Student: The target is a DUF1214 domain-containing protein from Actinomycetes: MRHTIEVYVDPGIRIDNGWLVDPNIGVYGDDYLRRASTAAKGLGANRPESAAYPTLFAAADDDGIPTRYRLTFAPGQAPPVDAFWSVTAYDGDGFLVPNDAEIYSVGHRIPVPPAPDGSLVLVIQHADPGPGVPAGSWLPIPDRGTFSLTLRLYAPRTEVLDGSWHPPPLVPVP

The starting minibinder is: SKLRKAFVRRFFRLMRLFKTANKKEKKKIKKAVKKLIRDFKKNKSKLSEFFYTQLFKNMTVLLKQIEKALAQ

Here is the predicted structure of the unmutated complex.
């Protein structure tokens, strides 16, 4: 059964570097997370953790040629969270992107190793970039059509909410 | 799939132009975003519910962002 996605435009929602950012994050509760709810075994929390889920849409190819992207958090500009963050890729219909490497998200369970200058560089492309790219840095996307990214921010600090921290733009590379 | 890519590219281009636009350019971009929304709605039946709902929200938010900027 297909779920009808409610479209509600809150006055505070903004586009920031291509990301749709909803400043009305309070706490993530049962309804917001129930559809992924196999993780709800930790009974006893009296106060739900707050969360934000910036999303971004992009084209996966240019006339049949898969587009390669980079998402770069400058030194000191990793997502400001008190818990953890991750980036997940979805196809144009909102399903996880099947791939032989079984990589669906990066940043938390598969941490992104910093470059020598302290930046975090996510390699967002269909093809395996090979051994010159650190493990944990590659997030596969489809080879054609459109895709979306969700930046999950758990216990986001005030800089996310007030906009003083900006998620980085998704940049196509040759 | 060509249709979806075209809408995503139009949206992304208008968003990038808005980021550095002066007041005169913002007015032109506003008109272009309104046309993008109209064209997008006309194609609703050719698009998945997920893609339509999410990108429509993005387009609407961009339009309101432009309108707010022009009101200042």
């Amino acid at each position: 059964m297909r779920h009808t996605i409610e479209v509600y435009v809150d006055p505070g929602i903004r586009i920031d570097n291509g990301w749709l950012v909803d400043p009305n994050i309070g706490v993530y509760g049962d309804d917001y997370l129930r559809r992924a709810s196999t993780a709800a075994k930790g009974l006893g929390a009296n106060r739900p953790e707050s969360a934000a889920y910036p999303t971004l849409f992009a084209a996966a190819d240019d006339d049949g040629i898969p587009t390669r992207y980079r998402l770069t958090f400058a030194p000191g500009q990793a997502p400001p969270v008190d818990a953890f963050w991750s980036v997940t890729a979805y196809d144009g219909d909102g399903f996880l992107v099947p791939n032989d490497a079984e990589i669906y998200s990066v940043g938390h369970r598969i941490p992104v190793p910093p470059a020598p200058d302290g930046s975090l560089v996510l390699v967002i492309q269909h093809a395996d970039p090979g051994p010159g790219v650190p493990a944990g840095s590659w997030l596969p996307i489809p080879d054609r059509g459109t895709f979306s990214l969700t930046l999950r921010l758990y216990a986001p600090r005030t800089e996310v909410l007030d906009g003083s921290w900006h998620p980085p733009p998704l940049v196509p590379v040759p | 799939s060509k249709l979806r890519k075209a809408f995503v590219r139009r949206f992304f281009r208008l968003m990038r132009l808005f980021k550095t636009a002066n007041k005169k350019e913002k007015k032109k971009i506003k008109k272009a975003v309104k046309k993008l929304i109209r064209d997008f709605k006309k194609n609703k039946s050719k698009l998945s519910e997920f893609f339509y709902t999410q990108l429509f929200k993005n387009m609407t938010v961009l339009l309101k962002q432009i309108e707010k900027a022009l009101a200042q």

Tutor: All structures and effects on binding here are computed predictions, not measurements.

Student: Step 1 changes the binder's R to D at position 9 and M to Y at position 15. R9 pairs with target D62 and hydrogen-bonds to D61's backbone; M15 rests on target I15 and G18.

Tutor: The pair is predicted to be strongly deleterious, leaving no reliable pose. Aspartate may repel that acidic loop, though tyrosine's bulk could also matter.

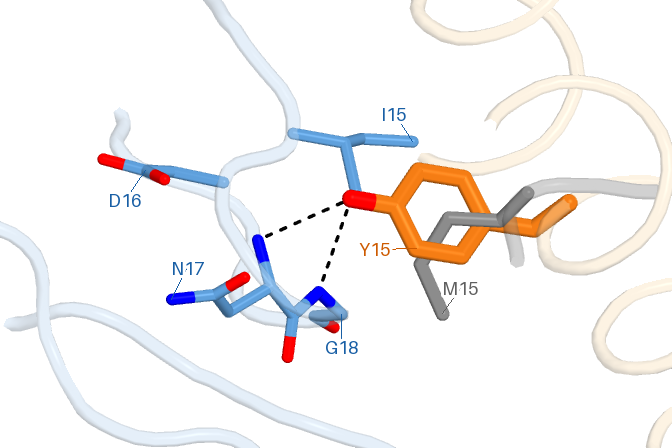
M to Y at position 15 near target I15 and G18, with the old side chain gray, the new orange and target residues blue. Only one of the repeated predictions is pictured each time, with dashes for its possible hydrogen bonds; the text goes by what most predictions agree on, which may be fewer bonds.

Student: Step 2 makes M to Q at position 15, V to I at 61 and K to V at 64. M15 meets target I15 and G18, V61 target I13, R14, I15 and L20, and K64 target V9.

Tutor: This is expected to be a much weaker binder, with uncertain placement. Added polarity, crowding or lost reach could each contribute.

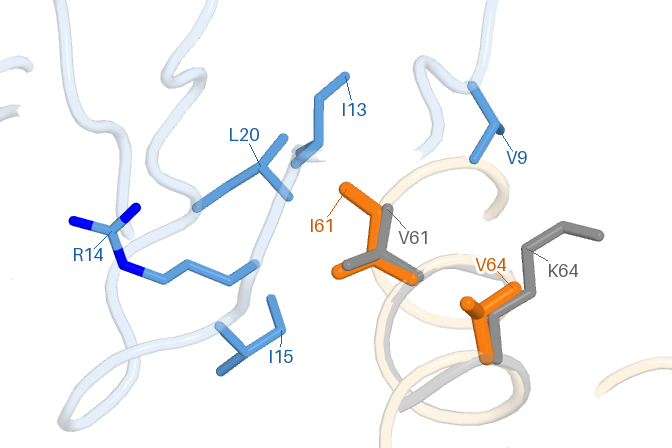
V to I at 61 and K to V at 64, overlaid on the earlier pose, near target V9, I13 and L20.

Student: Step 3 has R to V at position 4 and K to I at 19. R4 forms a salt bridge with target D93, and K19 a hydrogen bond with target N17.

Tutor: The prediction is deleterious. V4 only grazes target T146, I19 leans on N17, and binder S48 loses its bond to D93. Hydrocarbon side chains probably cannot replace those polar links.

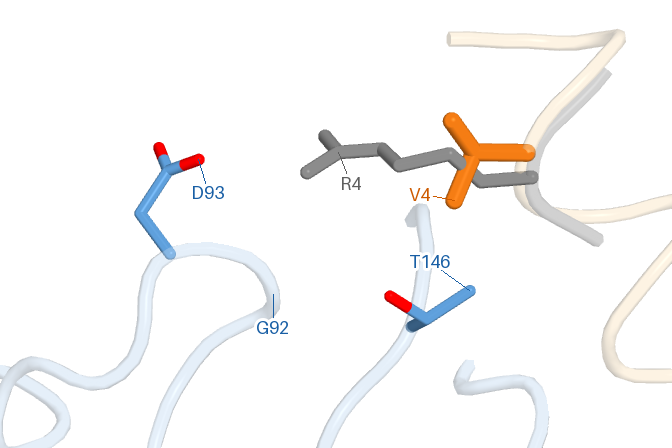
R to V at 4, near target D93 and T146.

Student: Step 4 brings S to Q at position 1, K to L at 57 and Q to F at 65. S1 brushes target G145, K57 lies against target L20, and Q65 bonds to target I15's backbone.

Tutor: A much weaker binder is expected, without a dependable pose. Phenylalanine cannot make that hydrogen bond, which may be part of the cost.

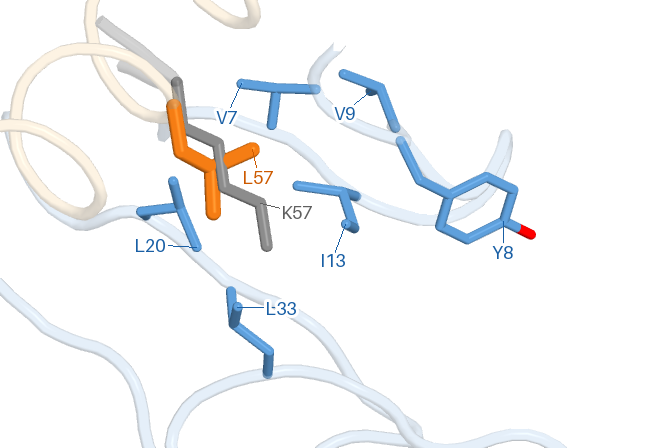
K to L at 57, near target V7 and L20.

Student: Step 5 combines K to L at position 5, R to M at 9, E to D at 49 and L to T at 55. K5 and R9 pair with target D61 and D62 respectively, E49 has no steady contact, and L55 skims target F57.

Tutor: Together they are predicted to be highly deleterious, and the pose is unresolved. Removing both positive charges beside the acidic loop is one possible cause.

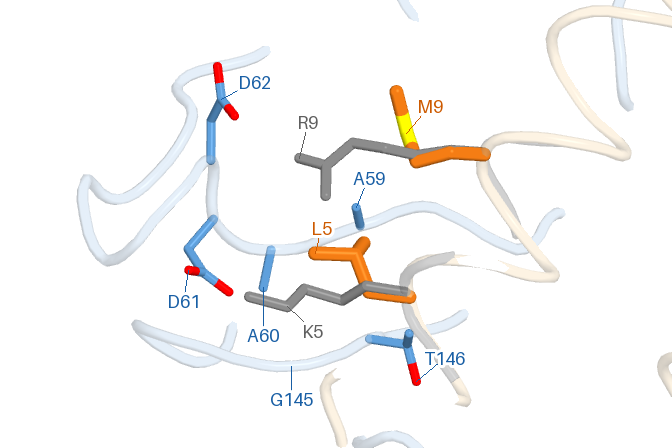
K to L at 5 and R to M at 9, overlaid on the earlier pose, near target D61 and D62.

Student: Step 6 makes F to W at position 50 and F to L at 56. F50 sits against target F57, D93 and G94; F56 has no lasting partner.

Tutor: This is expected to be a stronger binder and becomes the running best. W50 keeps those contacts and adds target G92, L56 reaches target V7, and binder L55 settles onto target F57. The broader ring may cover the loop better, though either edit could be responsible.

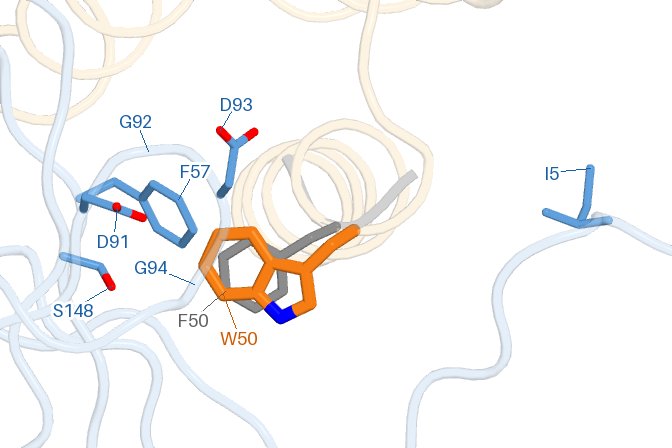
F to W at 50, near target F57, G92, D93 and G94.

Student: Step 7 has V to D at position 8, F to Y at 11 and N to F at 58. V8 nestles against target F57, A58 and T146, F11 grazes target I15, and N58 touches target L20.

Tutor: The set is predicted to be deleterious. D8 bonds to T146 but gives up its packing, Y11 still grazes I15, and F58 spreads onto target T55, L56 and F57. A charge on that nonpolar patch may be costly.

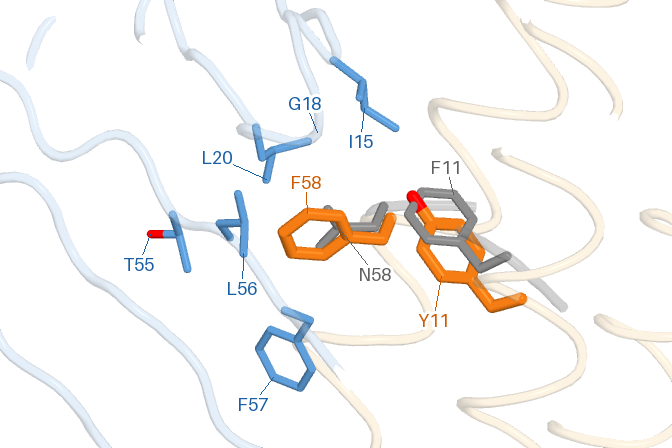
N to F at 58 and F to Y at 11, near target I15, L20 and F57.

Student: Step 8 makes R to Y at position 9, W to N at 50, F to S at 51 and T to L at 60. R9 holds target D61 and D62, both rings contact target F57, and T60 touches target V9.

Tutor: Expect a far weaker binder, with no trustworthy placement. Stripping two rings and a salt bridge plausibly removes too much support.

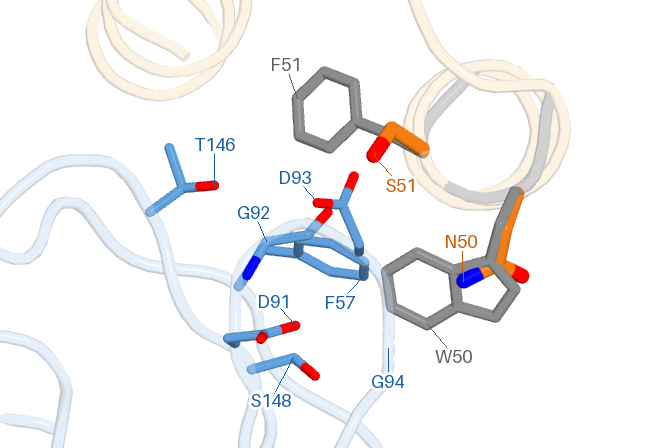
W to N at 50 and F to S at 51, overlaid on the earlier pose, near target F57 and D93.

Student: Step 9 pairs K to Q at position 19 with N to F at 58. K19 bonds to target N17, and N58 meets target L20.

Tutor: A weaker binder is expected. Q19 finds no steady partner, while F58 touches target I15, L20, T55, L56 and F57. Binder L55 and K64 lose packing, so the ring may displace its neighbors, but the missing hydrogen bond could matter too.

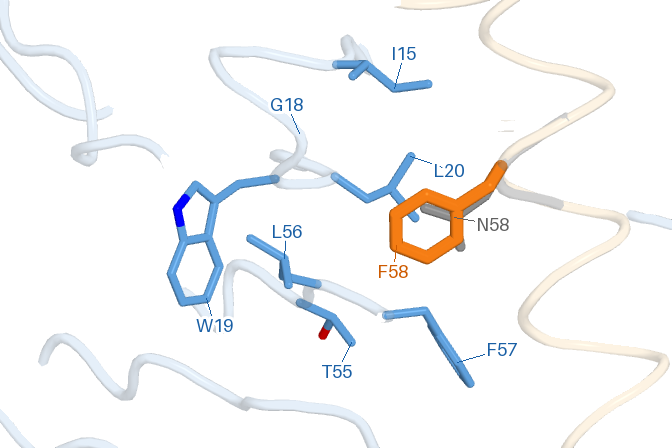
N to F at 58, near target L20, L56 and F57.

Student: Step 10 makes R to K at position 9, Q to N at 54, and K to R at both 57 and 64. On the target, R9 holds D61 and D62, Q54 touches F57, K57 touches V7 and L20, and K64 touches V9.

Tutor: These are predicted to be beneficial, and all four enter the running best. K9 keeps the D62 salt bridge, N54 stays on target F57, and R57 adds a bridge to target D22. R64 bonds to the backbones of target D10, P11 and I13. Arginine's several hydrogen-bond donors likely suit that loop.

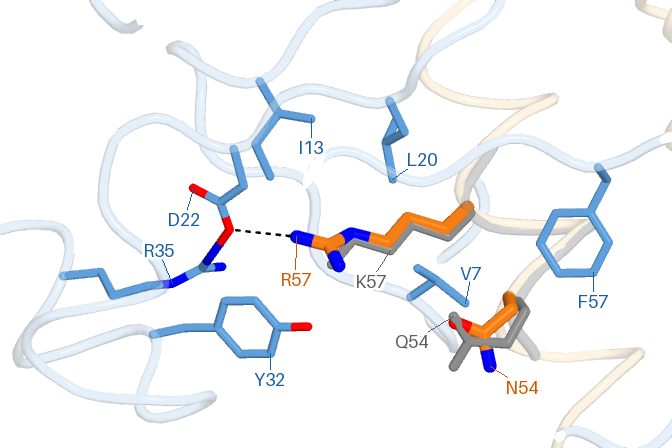
K to R at 57 and Q to N at 54, near target D22 and F57.

Student: Step 11 changes R to V at position 57 and R to I at 64, the residues engaging target D22 and that loop.

Tutor: The effect is predicted to be severely deleterious. V57 only brushes target V7 and L20, and I64 target R2 and V9. These short, branched side chains apparently lack the reach and polar tips needed.

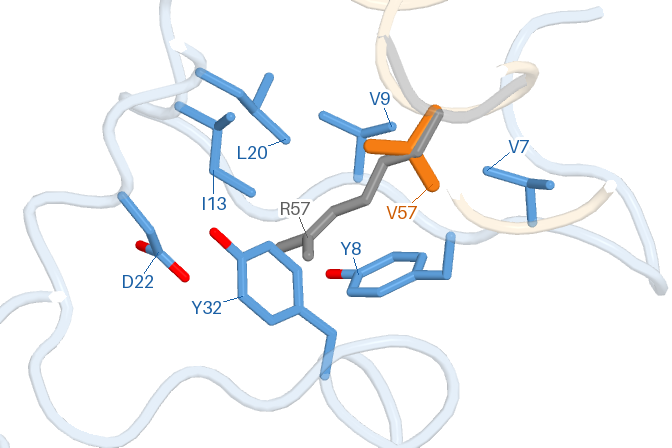
R to V at 57, near target V7, L20 and D22.

Student: Step 12 has K to E at position 44, N to V at 58 and T to N at 60. K44 has no regular contact, N58 touches target L20, and T60 target V9.

Tutor: This is expected to be a weaker binder. E44 stays free, V58 adds target I15 and F57, and N60 merely skims target V7. Lost packing at 60 may outweigh the additions, but the contacts do not settle it.

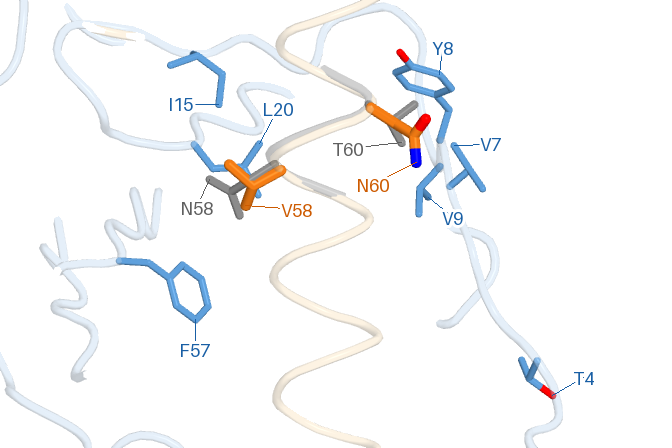
N to V at 58 and T to N at 60, near target V9, L20 and F57.

Student: Step 13 makes R to K at positions 4 and 57. R4 engages target G92 and D93; R57 engages target V7, L20 and D22.

Tutor: The exchange is predicted to be neutral, so the running best stands. K4 keeps the D93 bridge, and K57 keeps its packing without the D22 bridge. That bridge therefore seems dispensable, pointing to position 64 as a likelier explanation for steps 10 and 11.

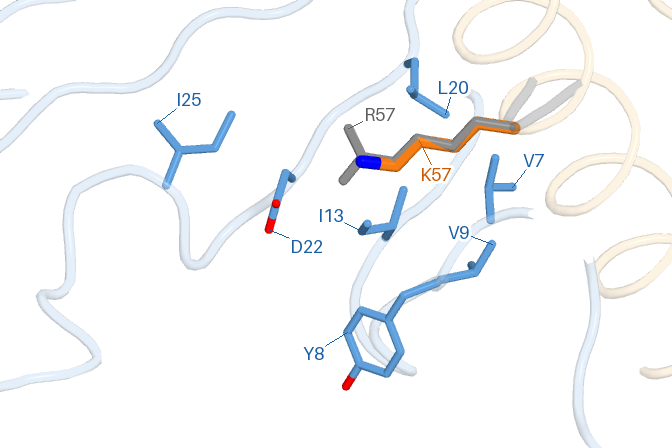
R to K at 57, near target L20 and D22.

Student: Step 14 combines R to Y at position 4, K to P at 41, F to M at 51 and R to L at 64. R4 holds target G92 and D93, K41 has no stable contact, F51 meets target F57, and R64 grips the target's D10 loop.

Tutor: A far weaker binder is expected, and no convincing pose emerges. Two polar anchors disappear, and proline may also disrupt the second helix.

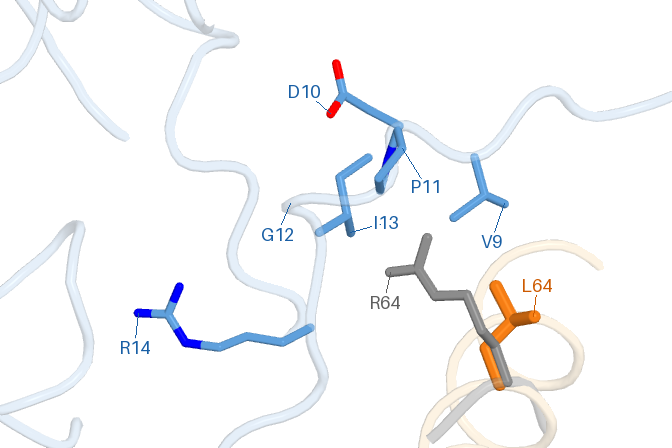
R to L at 64, overlaid on the earlier pose, near target D10, P11 and I13.

Student: Step 15 makes K to L at position 5, F to V at 12 and M to I at 15. K5 contacts target A59, D61 and G145, F12 grazes target F57 and L170, and M15 touches target G18.

Tutor: The trio is predicted to be beneficial and joins the running best. L5 packs against target A59 and T146, V12 skims target F57, and binder I15 meets target I15 and G18. Better nonpolar fit may offset the lost D61 salt bridge. Leucine at 5 also appeared in step 5, so the accompanying edits probably mattered there.

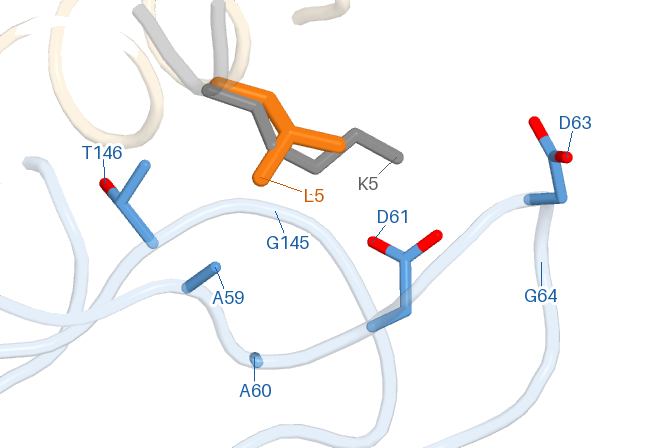
K to L at 5, near target A59, D61 and T146.

Student: Step 16 has V to S at position 8 and S to Q at 48. V8 packs against target F57, A58 and T146; S48 bonds to target D93.

Tutor: This is predicted to be strongly deleterious, with the pose in doubt. Serine, like aspartate earlier, may be too polar at 8, or glutamine too long at 48.

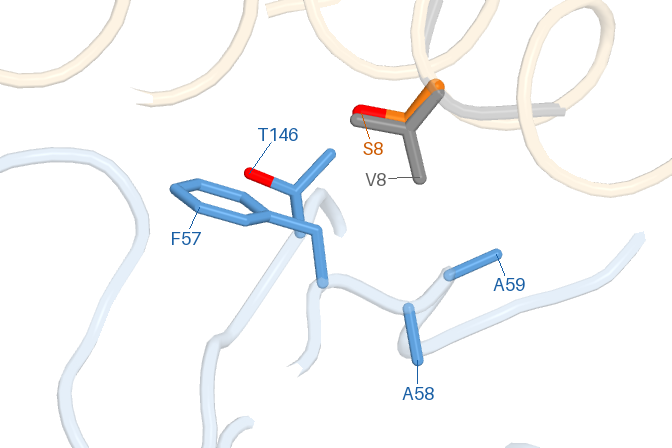
V to S at 8, overlaid on the earlier pose, near target F57, A58 and T146.

Student: Which design is best overall?

Tutor: The one carrying steps 6, 10 and 15, expected to be a much stronger binder than the start: SKLRLAFVKRFVRLIRLFKTANKKEKKKIKKAVKKLIRDFKKNKSKLSEWFYTNLLRNMTVLLRQIEKALAQ

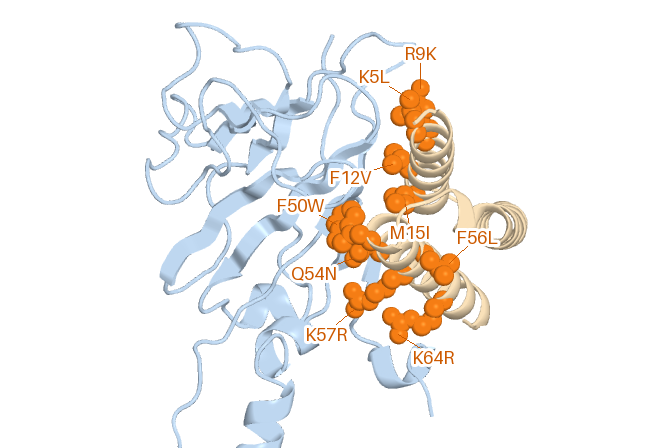
The final complex, target pale blue and binder pale orange, with side chains that differ from the start as orange spheres.

Student: What does this target want from a binder?

Tutor: The predictions favor nonpolar cover around target F57 and A59, from binder L5, V8, W50, F51 and L55, and around target I15, from binder I15 and V61. At the edges they favor positive residues at binder positions 4 and 9, facing target D93 and D62, lysine or arginine at 57, and arginine at 64 for the target's backbone. Binder K19, S48 and Q65 supply further hydrogen bonds.

They disfavor losing those positive charges, polar residues at 8, and hydrophobic replacements for N58, despite the extra contacts. Since every edit came with others, these preferences remain inferences.